# Changing a nanobody's side chains against an SHSP domain protein

The target is an SHSP (small heat shock protein) domain-containing protein from *Holdemania massiliensis*, and the sequence used here may represent a single domain of it. The binding site combines a patch of β-strands, bearing both hydrophobic and polar side chains, with neighboring loops.

Target sequence: MPDPNTRLNGEWTLPRTNQDFTIDINKNELILSGRIPETISIQQLSEDVIVINSSFISEIGLYRYELDQDHLLLYPLYRDNPEKGYITVIRPDSE

Starting nanobody: QVQLQESGGGLVQAGGSLRLSCAASGNNFRDLILGWYRQAPGKEREFVAAIISNGNTAYADSVKGRFTISRDNAKNTVYLQMNSLKPEDTAVYYCASDVNRYWGQGTQVTVSS

In silico complex, binder last:
Amino acid sequence: MPDPNTRLNGEWTLPRTNQDFTIDINKNELILSGRIPETISIQQLSEDVIVINSSFISEIGLYRYELDQDHLLLYPLYRDNPEKGYITVIRPDSE
Amino acid sequence: QVQLQESGGGLVQAGGSLRLSCAASGNNFRDLILGWYRQAPGKEREFVAAIISNGNTAYADSVKGRFTISRDNAKNTVYLQMNSLKPEDTAVYYCASDVNRYWGQGTQVTVSS
């Protein structure tokens, strides 16, 4: 298995829906925040490809990702419609 | 782009097994991320499994422990071994590559209760 990219870890927000979530890539877990948190399976397949087992972002399946300090860009793989583009998630605002 | 051809589908009783094959034609088979997706009537296509060139694999939660993806680079073929089949596994199964223009024609899997 590839070494986990621990820069994926921590809190994120999907701005389109205001959904907060937390990634622990070492445990293959993504936890949706809420009154009853929901645990979703996430798996790193390669240095830049992950699998997300929920449709809360877009589709269940493979994403190529790009990561900078506060942004995680997710590019669904197996897409035949270029208008869907990529999805940005961001670190939560701190204040 | 590559052409992909699925085979191996059929009718099987719940608890049974099938092995799907996907033959790829074209160059660069080794470099592709290859996978299986499925689509049941009235539902969106959903991810099943993927494999990359170094042999690392990933699975949808609904199939983990029951399905195994593998590849044979000498034959340019990817396989999906499906065990402990359930009626909810009924779908058309598609082989795909990471460039997302390479859906195969699909192979029907029907699991009877």

Residues are numbered sequentially along each chain, not by an antibody convention. All structures and binding effects described here are computed, and however reasonable they seem, none has been measured.

The starting nanobody binds through its framework as well as its three complementarity-determining regions (CDRs). Framework residue Phe47 lies against the target's Val51, Ile60, Gly61 and Leu62, while Tyr37 and Trp103 meet the target's Tyr78. CDR2 forms hydrogen bonds along the strands, and Asp98 of CDR3 pairs with the target's Arg64.

Every change is made in the nanobody. Each round is compared with the parent, the best design up to that point.

## Round 1: R30K, L32D and V99R

R30K and L32D in CDR1, together with V99R in CDR3, are predicted to improve binding. The contacts offer no explanation. Positions 30 and 32 make no persistent contact before or after, and Arg99 gives up the glancing touch of Val99 on the target's Arg79 without finding a partner. No single change can be credited, and all three enter the parent.

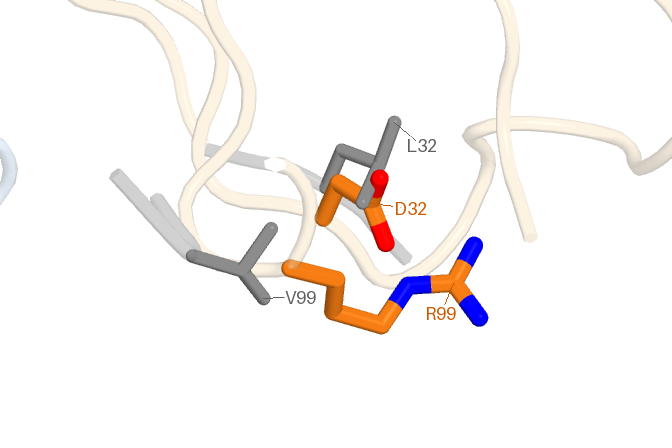
V99R and L32D, with no target residue near enough to draw; in the close-ups, old side chains are gray, new ones orange and target residues blue. The close-ups each come from a single predicted structure, whose polar contacts are dashed; the description keeps to bonds found in a majority of the models.

## Round 2: I52V

Shortening Ile52 of CDR2 with I52V leaves predicted binding about the same. Isoleucine lies against the target's Leu45 and Ser46, whereas valine, one carbon smaller, reaches only Leu45. The serine contact therefore seems dispensable. The parent keeps Ile52.

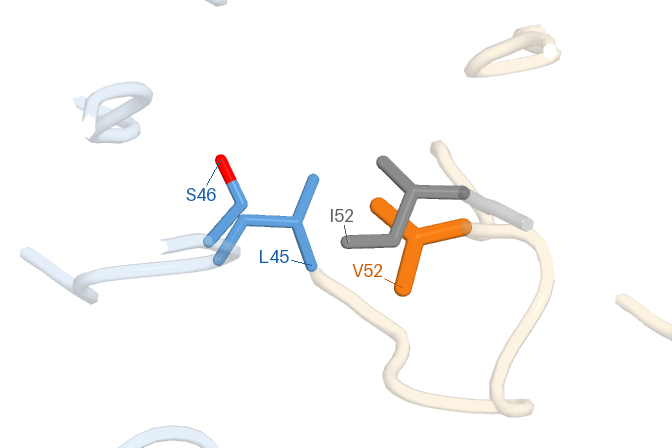
I52V beside the target's Leu45 and Ser46.

## Round 3: G35P, I52K and D98Q

Combining G35P in CDR1, I52K in CDR2 and D98Q in CDR3 is predicted to destabilize the complex greatly. Position 35 trades a light touch on the target's Tyr78 for one on Leu62, and Lys52 retains the contacts with Leu45 and Ser46. Gln98 rests on Leu77, losing the aspartate's salt bridge to Arg64 and its packing and backbone hydrogen bond with Tyr78.

Elsewhere, the nanobody's Arg45 loses a salt bridge to the target's Asp80, and its Glu44 approaches the like-charged target residue Glu59. Proline might also strain the backbone, but these possible causes cannot be separated. The parent stands.

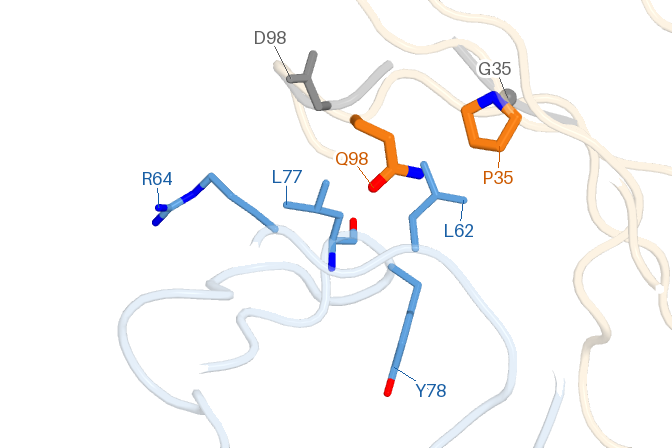
D98Q and G35P with the target's Leu62, Arg64, Leu77 and Tyr78.

## Round 4: A50L, Y59R and R101K

With A50L and Y59R in CDR2 and R101K in CDR3, the nanobody is predicted to bind much worse. No reliable bound arrangement emerges, so the new contacts are unknown. In the parent, Ala50 sits against the target's Leu62, Tyr59 grazes Gln43, Val51 and Asn53, and Arg101 rests on Pro82. Crowding by the larger Leu50 is one possibility, though this round does not isolate it. None of the changes is kept.

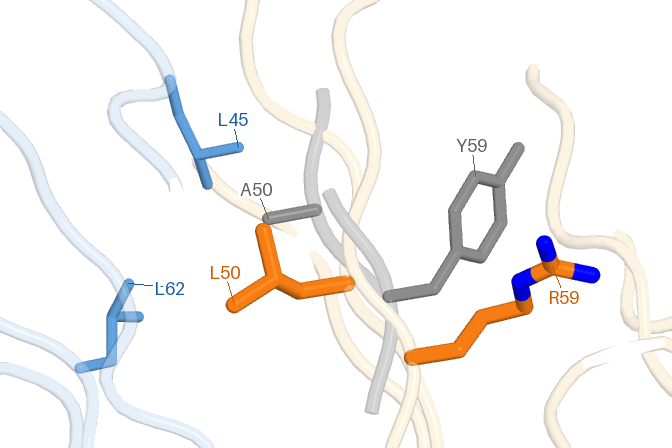
A50L and Y59R near the target's Leu45 and Leu62.

## Round 5: R101F

R101F, in CDR3, has little predicted effect on binding. Phenylalanine lies against the target's Pro82 just as arginine does. An aromatic ring and an arginine side chain can both cover a proline, so this contact apparently needs no positive charge. Arg101 stays.

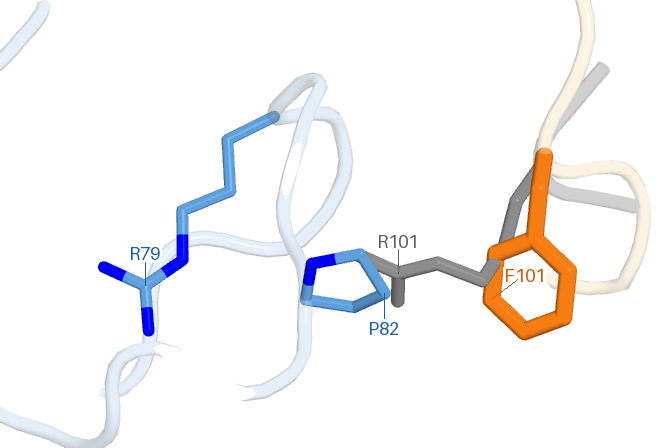
R101F beside the target's Arg79 and Pro82.

## Round 6: I33K, I52F and N56H

I33K in CDR1, joined by I52F and N56H in CDR2, is predicted to weaken binding severely, and the variant cannot be placed on the target with confidence. The parent's Ile33 packs against the target's Val49 and makes a backbone hydrogen bond to Tyr78. Ile52 covers Leu45 and Ser46, while Asn56 rests on Met1 and hydrogen-bonds to the backbone of Met1 and Leu45. A charge beside Val49 or a bulky ring beside Leu45 could each be costly. The set is discarded.

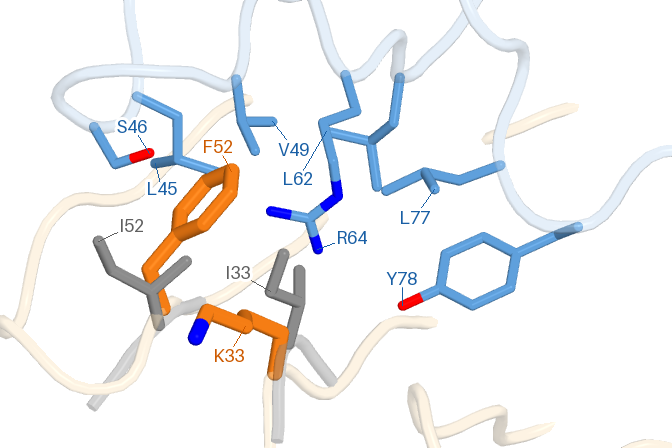
I33K and I52F laid onto the parent's pose, near the target's Leu45, Ser46, Val49 and Leu62.

## Round 7: N56Y

The CDR2 change N56Y is predicted neither to strengthen nor to weaken binding appreciably. Tyrosine retains the packing and hydrogen bond with the target's Met1 and extends to Pro2, but loses the bond to Leu45. Around the target's Tyr78, the nanobody's Arg45 gains packing, while Ile33 loses its backbone hydrogen bond and Ala96 its packing. Gains and losses may roughly cancel, and Asn56 remains.

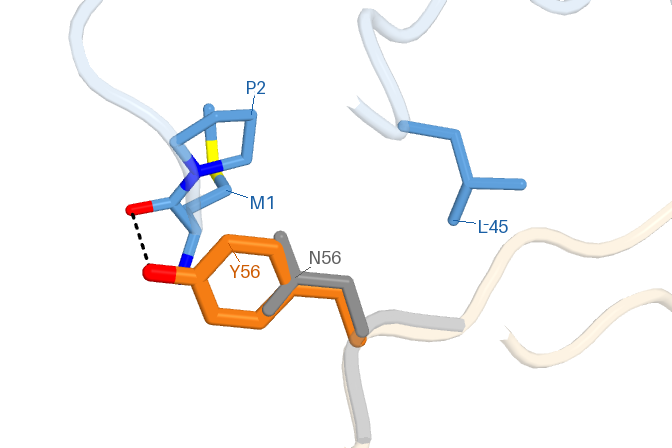
N56Y with the target's Met1, Pro2 and Leu45.

## Round 8: N56F, A58P and R101K

Together, N56F and A58P in CDR2 and R101K in CDR3 are predicted to impair binding greatly. The model settles on no dependable pose. The changes replace residues that contact the target's Met1 and Leu45 (Asn56), Val51 (Ala58) and Pro82 (Arg101). Since position 56 has just tolerated an aromatic ring, suspicion falls on Pro58, which lacks a backbone NH and could distort this hydrogen-bonded stretch. That remains an inference, and the parent is unchanged.

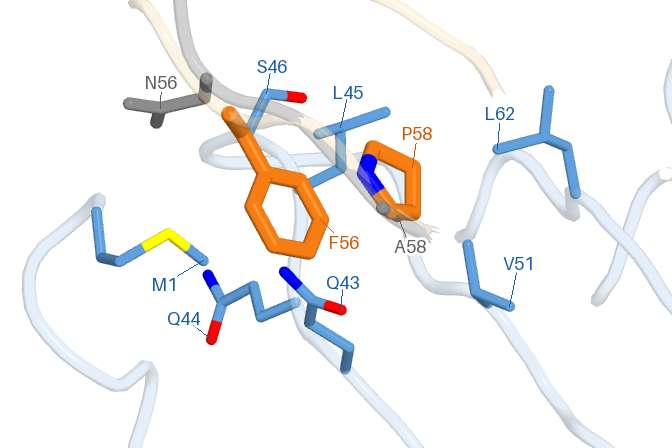
N56F and A58P laid onto the parent's pose, near the target's Met1, Gln43, Leu45 and Val51.

## Round 9: T57H

T57H, in CDR2, is predicted to stabilize the complex. Threonine and histidine make the same backbone hydrogen bond to the target's Gln43, and no new contact accounts for the gain. Histidine may favor a local shape that suits this bond, but the contacts cannot establish that. His57 joins the parent.

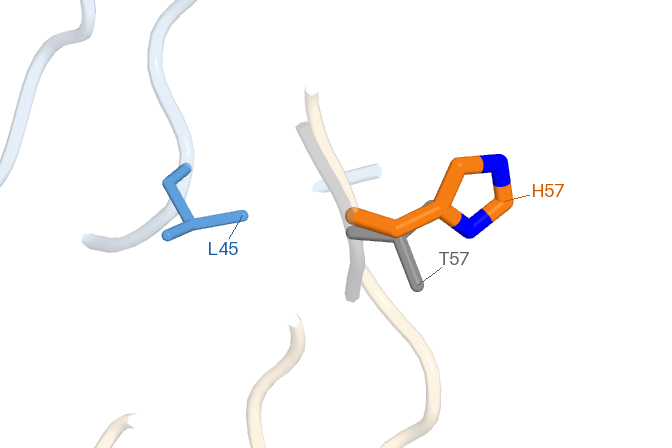
T57H near the target's Leu45.

## Round 10: D98V

The CDR3 change D98V is predicted to strengthen binding. Asp98 forms a salt bridge with the target's Arg64 and meets Tyr78 through packing and a backbone hydrogen bond. Valine gives these up and nestles against Leu62 and Leu77. The nanobody's Ile33 and Ala96 also lose their contacts with Tyr78, while Arg99, introduced in round 1, now forms a salt bridge with the target's Asp48.

A carboxylate pays a price for shedding water beside leucines, whereas valine benefits from burial. The likely gain is a better division of labor, with position 98 covering hydrophobic surface and position 99 supplying the ion pair. Val98 is carried forward.

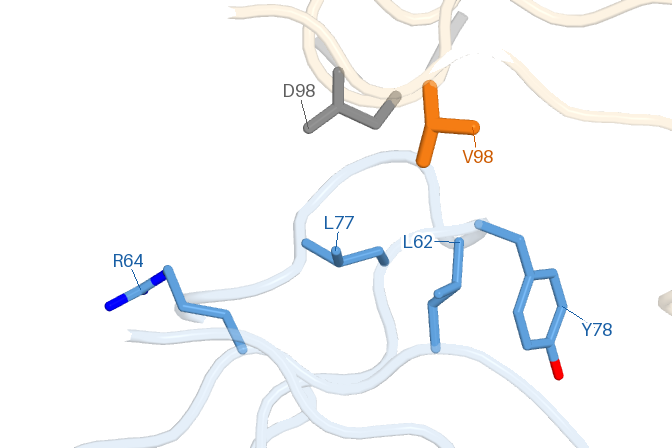
D98V among the target's Leu62, Arg64, Leu77 and Tyr78.

## Round 11: N56Q

Lengthening the CDR2 amide with N56Q makes little difference to predicted binding. Glutamine still rests on the target's Met1 but loses the hydrogen bond to the backbone of Leu45. As in round 7, that bond appears expendable. The parent retains asparagine.

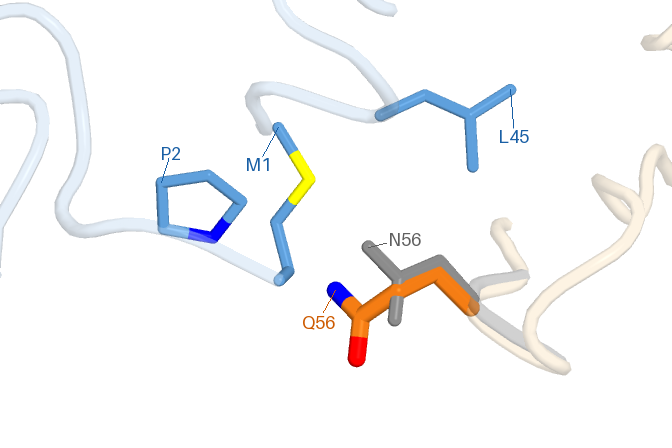
N56Q beside the target's Met1, Pro2 and Leu45.

## Round 12: I33E

I33E, in CDR1, is predicted to destabilize the complex severely. Isoleucine packs against the target's Val49, but glutamate finds no lasting partner, and the nanobody's Tyr59 loses its backbone hydrogen bond to the target's Asn53. A negative charge probably suits this hydrophobic spot poorly, and the disturbance seems to spread along the interface. Ile33 stays.

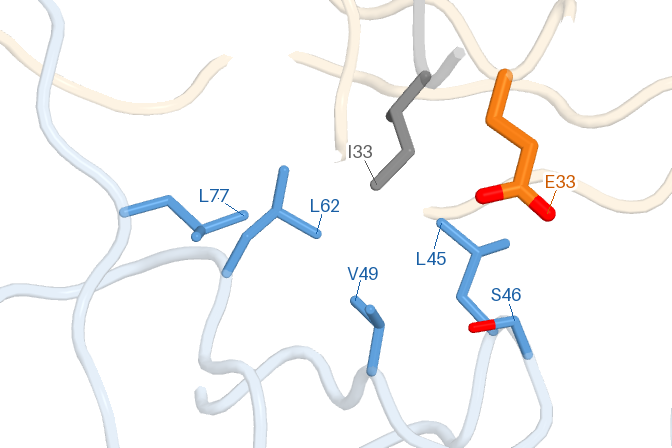
I33E with the target's Leu45, Val49, Leu62 and Leu77.

## Round 13: A50M

A nanobody carrying A50M in CDR2 is predicted to bind far worse, with no trustworthy pose. The alanine's methyl group already touches the target's Leu62, so there is probably no room for methionine, despite its hydrophobic character. This single change supports the crowding explanation offered for A50L in round 4. Alanine is retained.

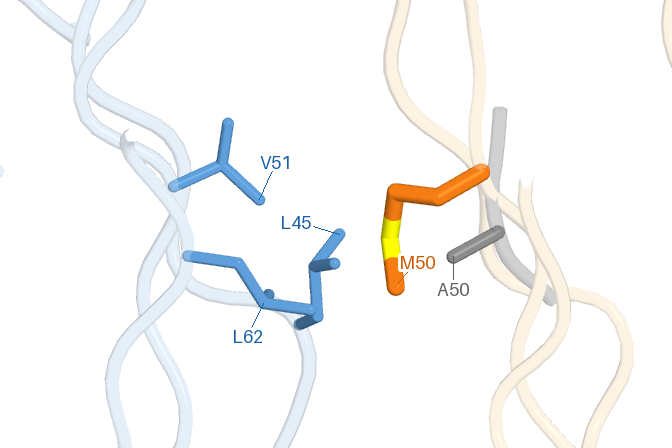
A50M near the target's Leu45, Val51 and Leu62.

## Round 14: R101K

On its own, R101K in CDR3 leaves the predicted stability of the complex essentially unchanged. In the current parent, Arg101 hydrogen-bonds to the backbone of the target's Asp80. Lysine bonds to the backbone of Leu77 instead and lies against Arg79. This loop apparently offers interchangeable partners, which suggests that R101K was not the main problem in rounds 4 and 8. The parent keeps arginine.

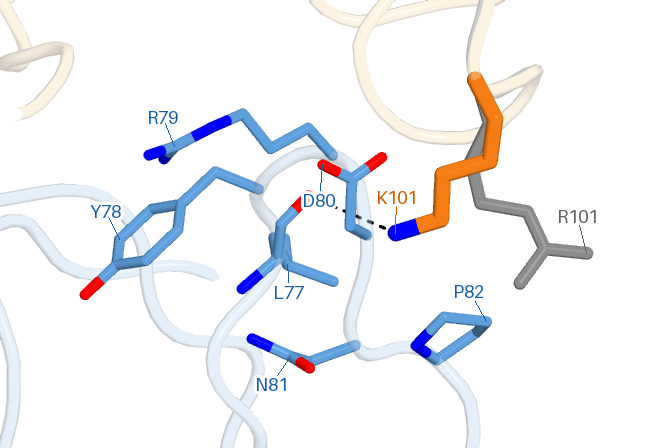
R101K alongside the target's loop from Leu77 to Asn81 and the adjoining Pro82.

## Round 15: N56S

N56S, in CDR2, is predicted to bind about as well as the parent. The shorter serine only brushes the target's Met1 and Leu45, giving up the asparagine's packing and hydrogen bond, while the nanobody's Phe47 gains contact with the target's Ile60. Position 56 seems to demand no particular size. The change is not adopted.

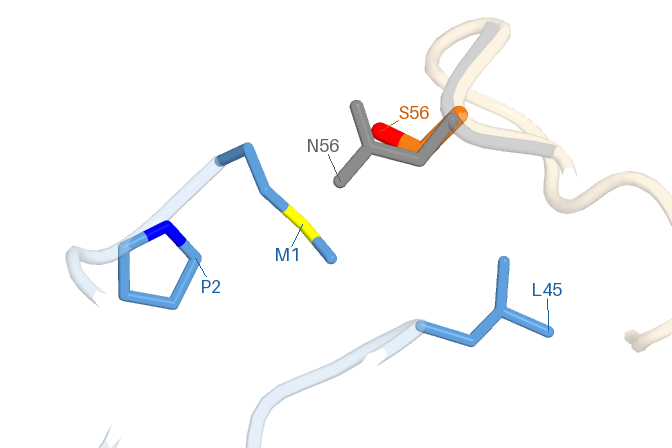
N56S near the target's Met1, Pro2 and Leu45.

## Round 16: I33L

Predicted binding holds roughly steady with I33L in CDR1. Leucine preserves the packing against the target's Val49, suggesting that hydrophobic bulk matters more here than the position of the branch. The nanobody's Glu44 again approaches the target's Glu59, with no evident net cost. Isoleucine remains in the parent.

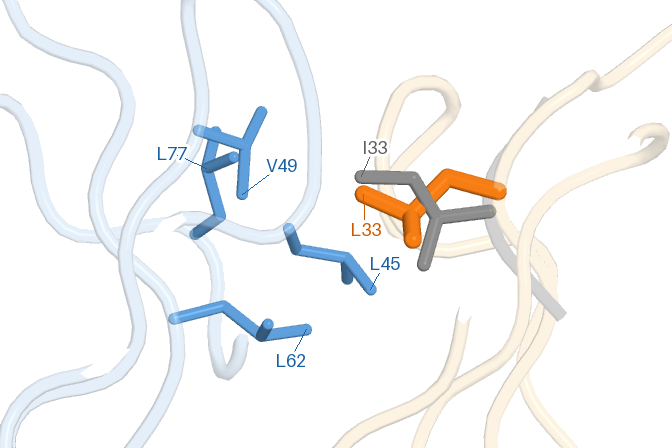
I33L with the target's Leu45, Val49, Leu62 and Leu77.

## Round 17: R99T

R99T, in CDR3, is predicted to weaken binding greatly. Short, uncharged threonine cannot replace the salt bridge to the target's Asp48 and makes no sustained contact of its own. Arg99 had no partner when first introduced, yet it appears important in the Val98 parent, a sign that a residue's value can depend on its neighbors. It is retained.

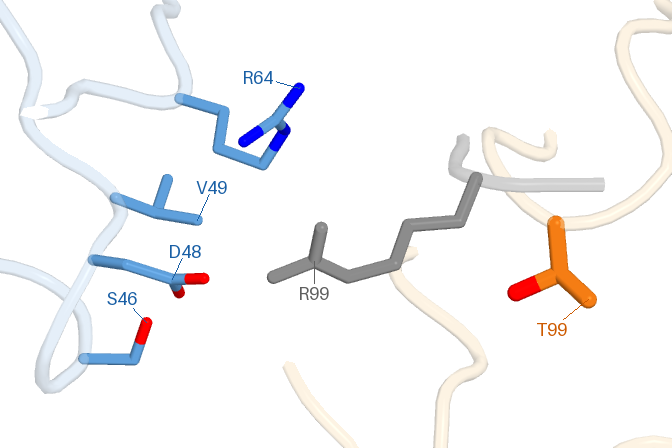
R99T near the target's Ser46, Asp48, Val49 and Arg64.

## Round 18: I52V

Repeated in the current parent, the CDR2 change I52V is again close to neutral for predicted binding. Both side chains pack against the target's Leu45, and the nanobody's Phe47 picks up contact with the target's Ile60. Either branched residue seems sufficient, and Ile52 stays.

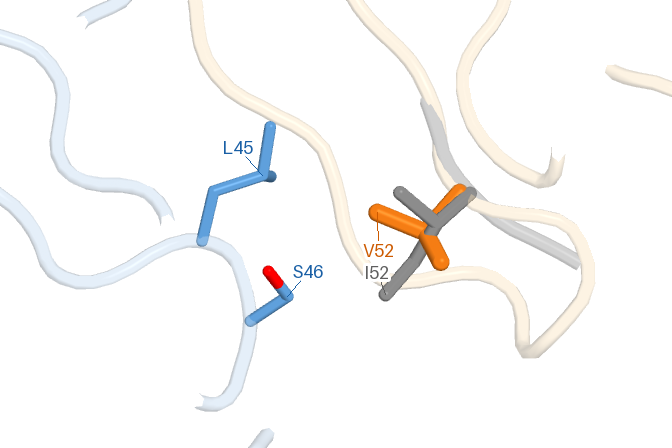
I52V with the target's Leu45 and Ser46.

## Round 19: I33V, H57Y and R99Q

I33V in CDR1, H57Y in CDR2 and R99Q in CDR3 are together predicted to impair binding severely. The nanobody adopts a different pose. Position 33 moves from the target's Val49 to Leu45 and Val51, position 57 exchanges its backbone hydrogen bond to Gln43 for packing on Arg79, and Gln99 merely grazes Gln43. Losing the Asp48 salt bridge is a plausible cause, given round 17, but the other changes may contribute. The parent is kept.

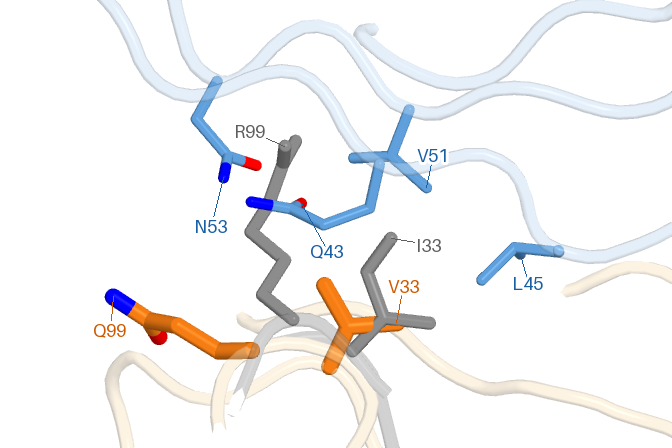
I33V and R99Q, with the parent laid onto the new pose, near the target's Gln43, Leu45, Val51 and Asn53.

## The resulting design

The best design is the parent established in round 10, which carries R30K, L32D, T57H, D98V and V99R. It is predicted to bind far better than the starting nanobody, and its interface is modelled with confidence.

Final sequence: QVQLQESGGGLVQAGGSLRLSCAASGNNFKDDILGWYRQAPGKEREFVAAIISNGNHAYADSVKGRFTISRDNAKNTVYLQMNSLKPEDTAVYYCASVRNRYWGQGTQVTVSS

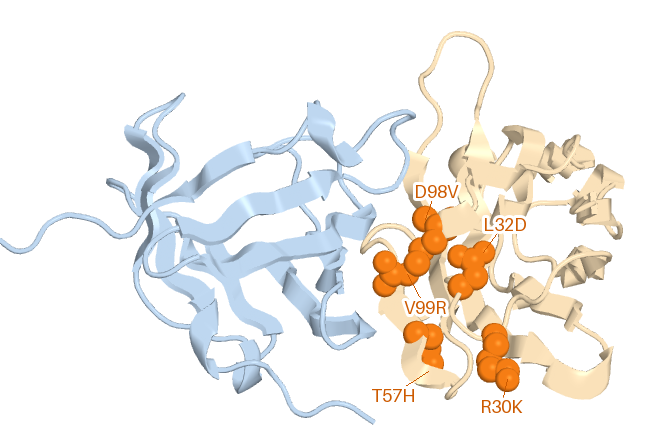
The whole final complex, with the target pale blue, the nanobody pale orange and the side chains that differ from the start as orange spheres.

## What this target asks of a binder

The predictions favor closely fitted hydrophobic side chains over the target's Leu45, Val49, Val51, Leu62 and Leu77. On the nanobody, this means isoleucine or leucine at 33, small alanine at 50, isoleucine or valine at 52, and valine at 98. Phe47 and Ala58 complete this surface and Tyr37 meets the target's Tyr78, although none of these three was changed alone.

Among polar contacts, the clearest preference is for Arg99 paired with the target's Asp48. Histidine is favored over threonine at 57 for reasons that remain unclear. Its backbone bonds to the target's Gln43, while the nanobody's Tyr59 and Asp61 bond to Asn53, and Lys64 to Ser41. Positions 56 and 101 accept varied side chains with little predicted gain or loss.

The predictions argue against extra bulk at 50, a negative charge at 33 or 98, and removing the positive charge at 99 once Val98 is present. Prolines at 35 and 58 also warrant caution, though each was tried only alongside other changes.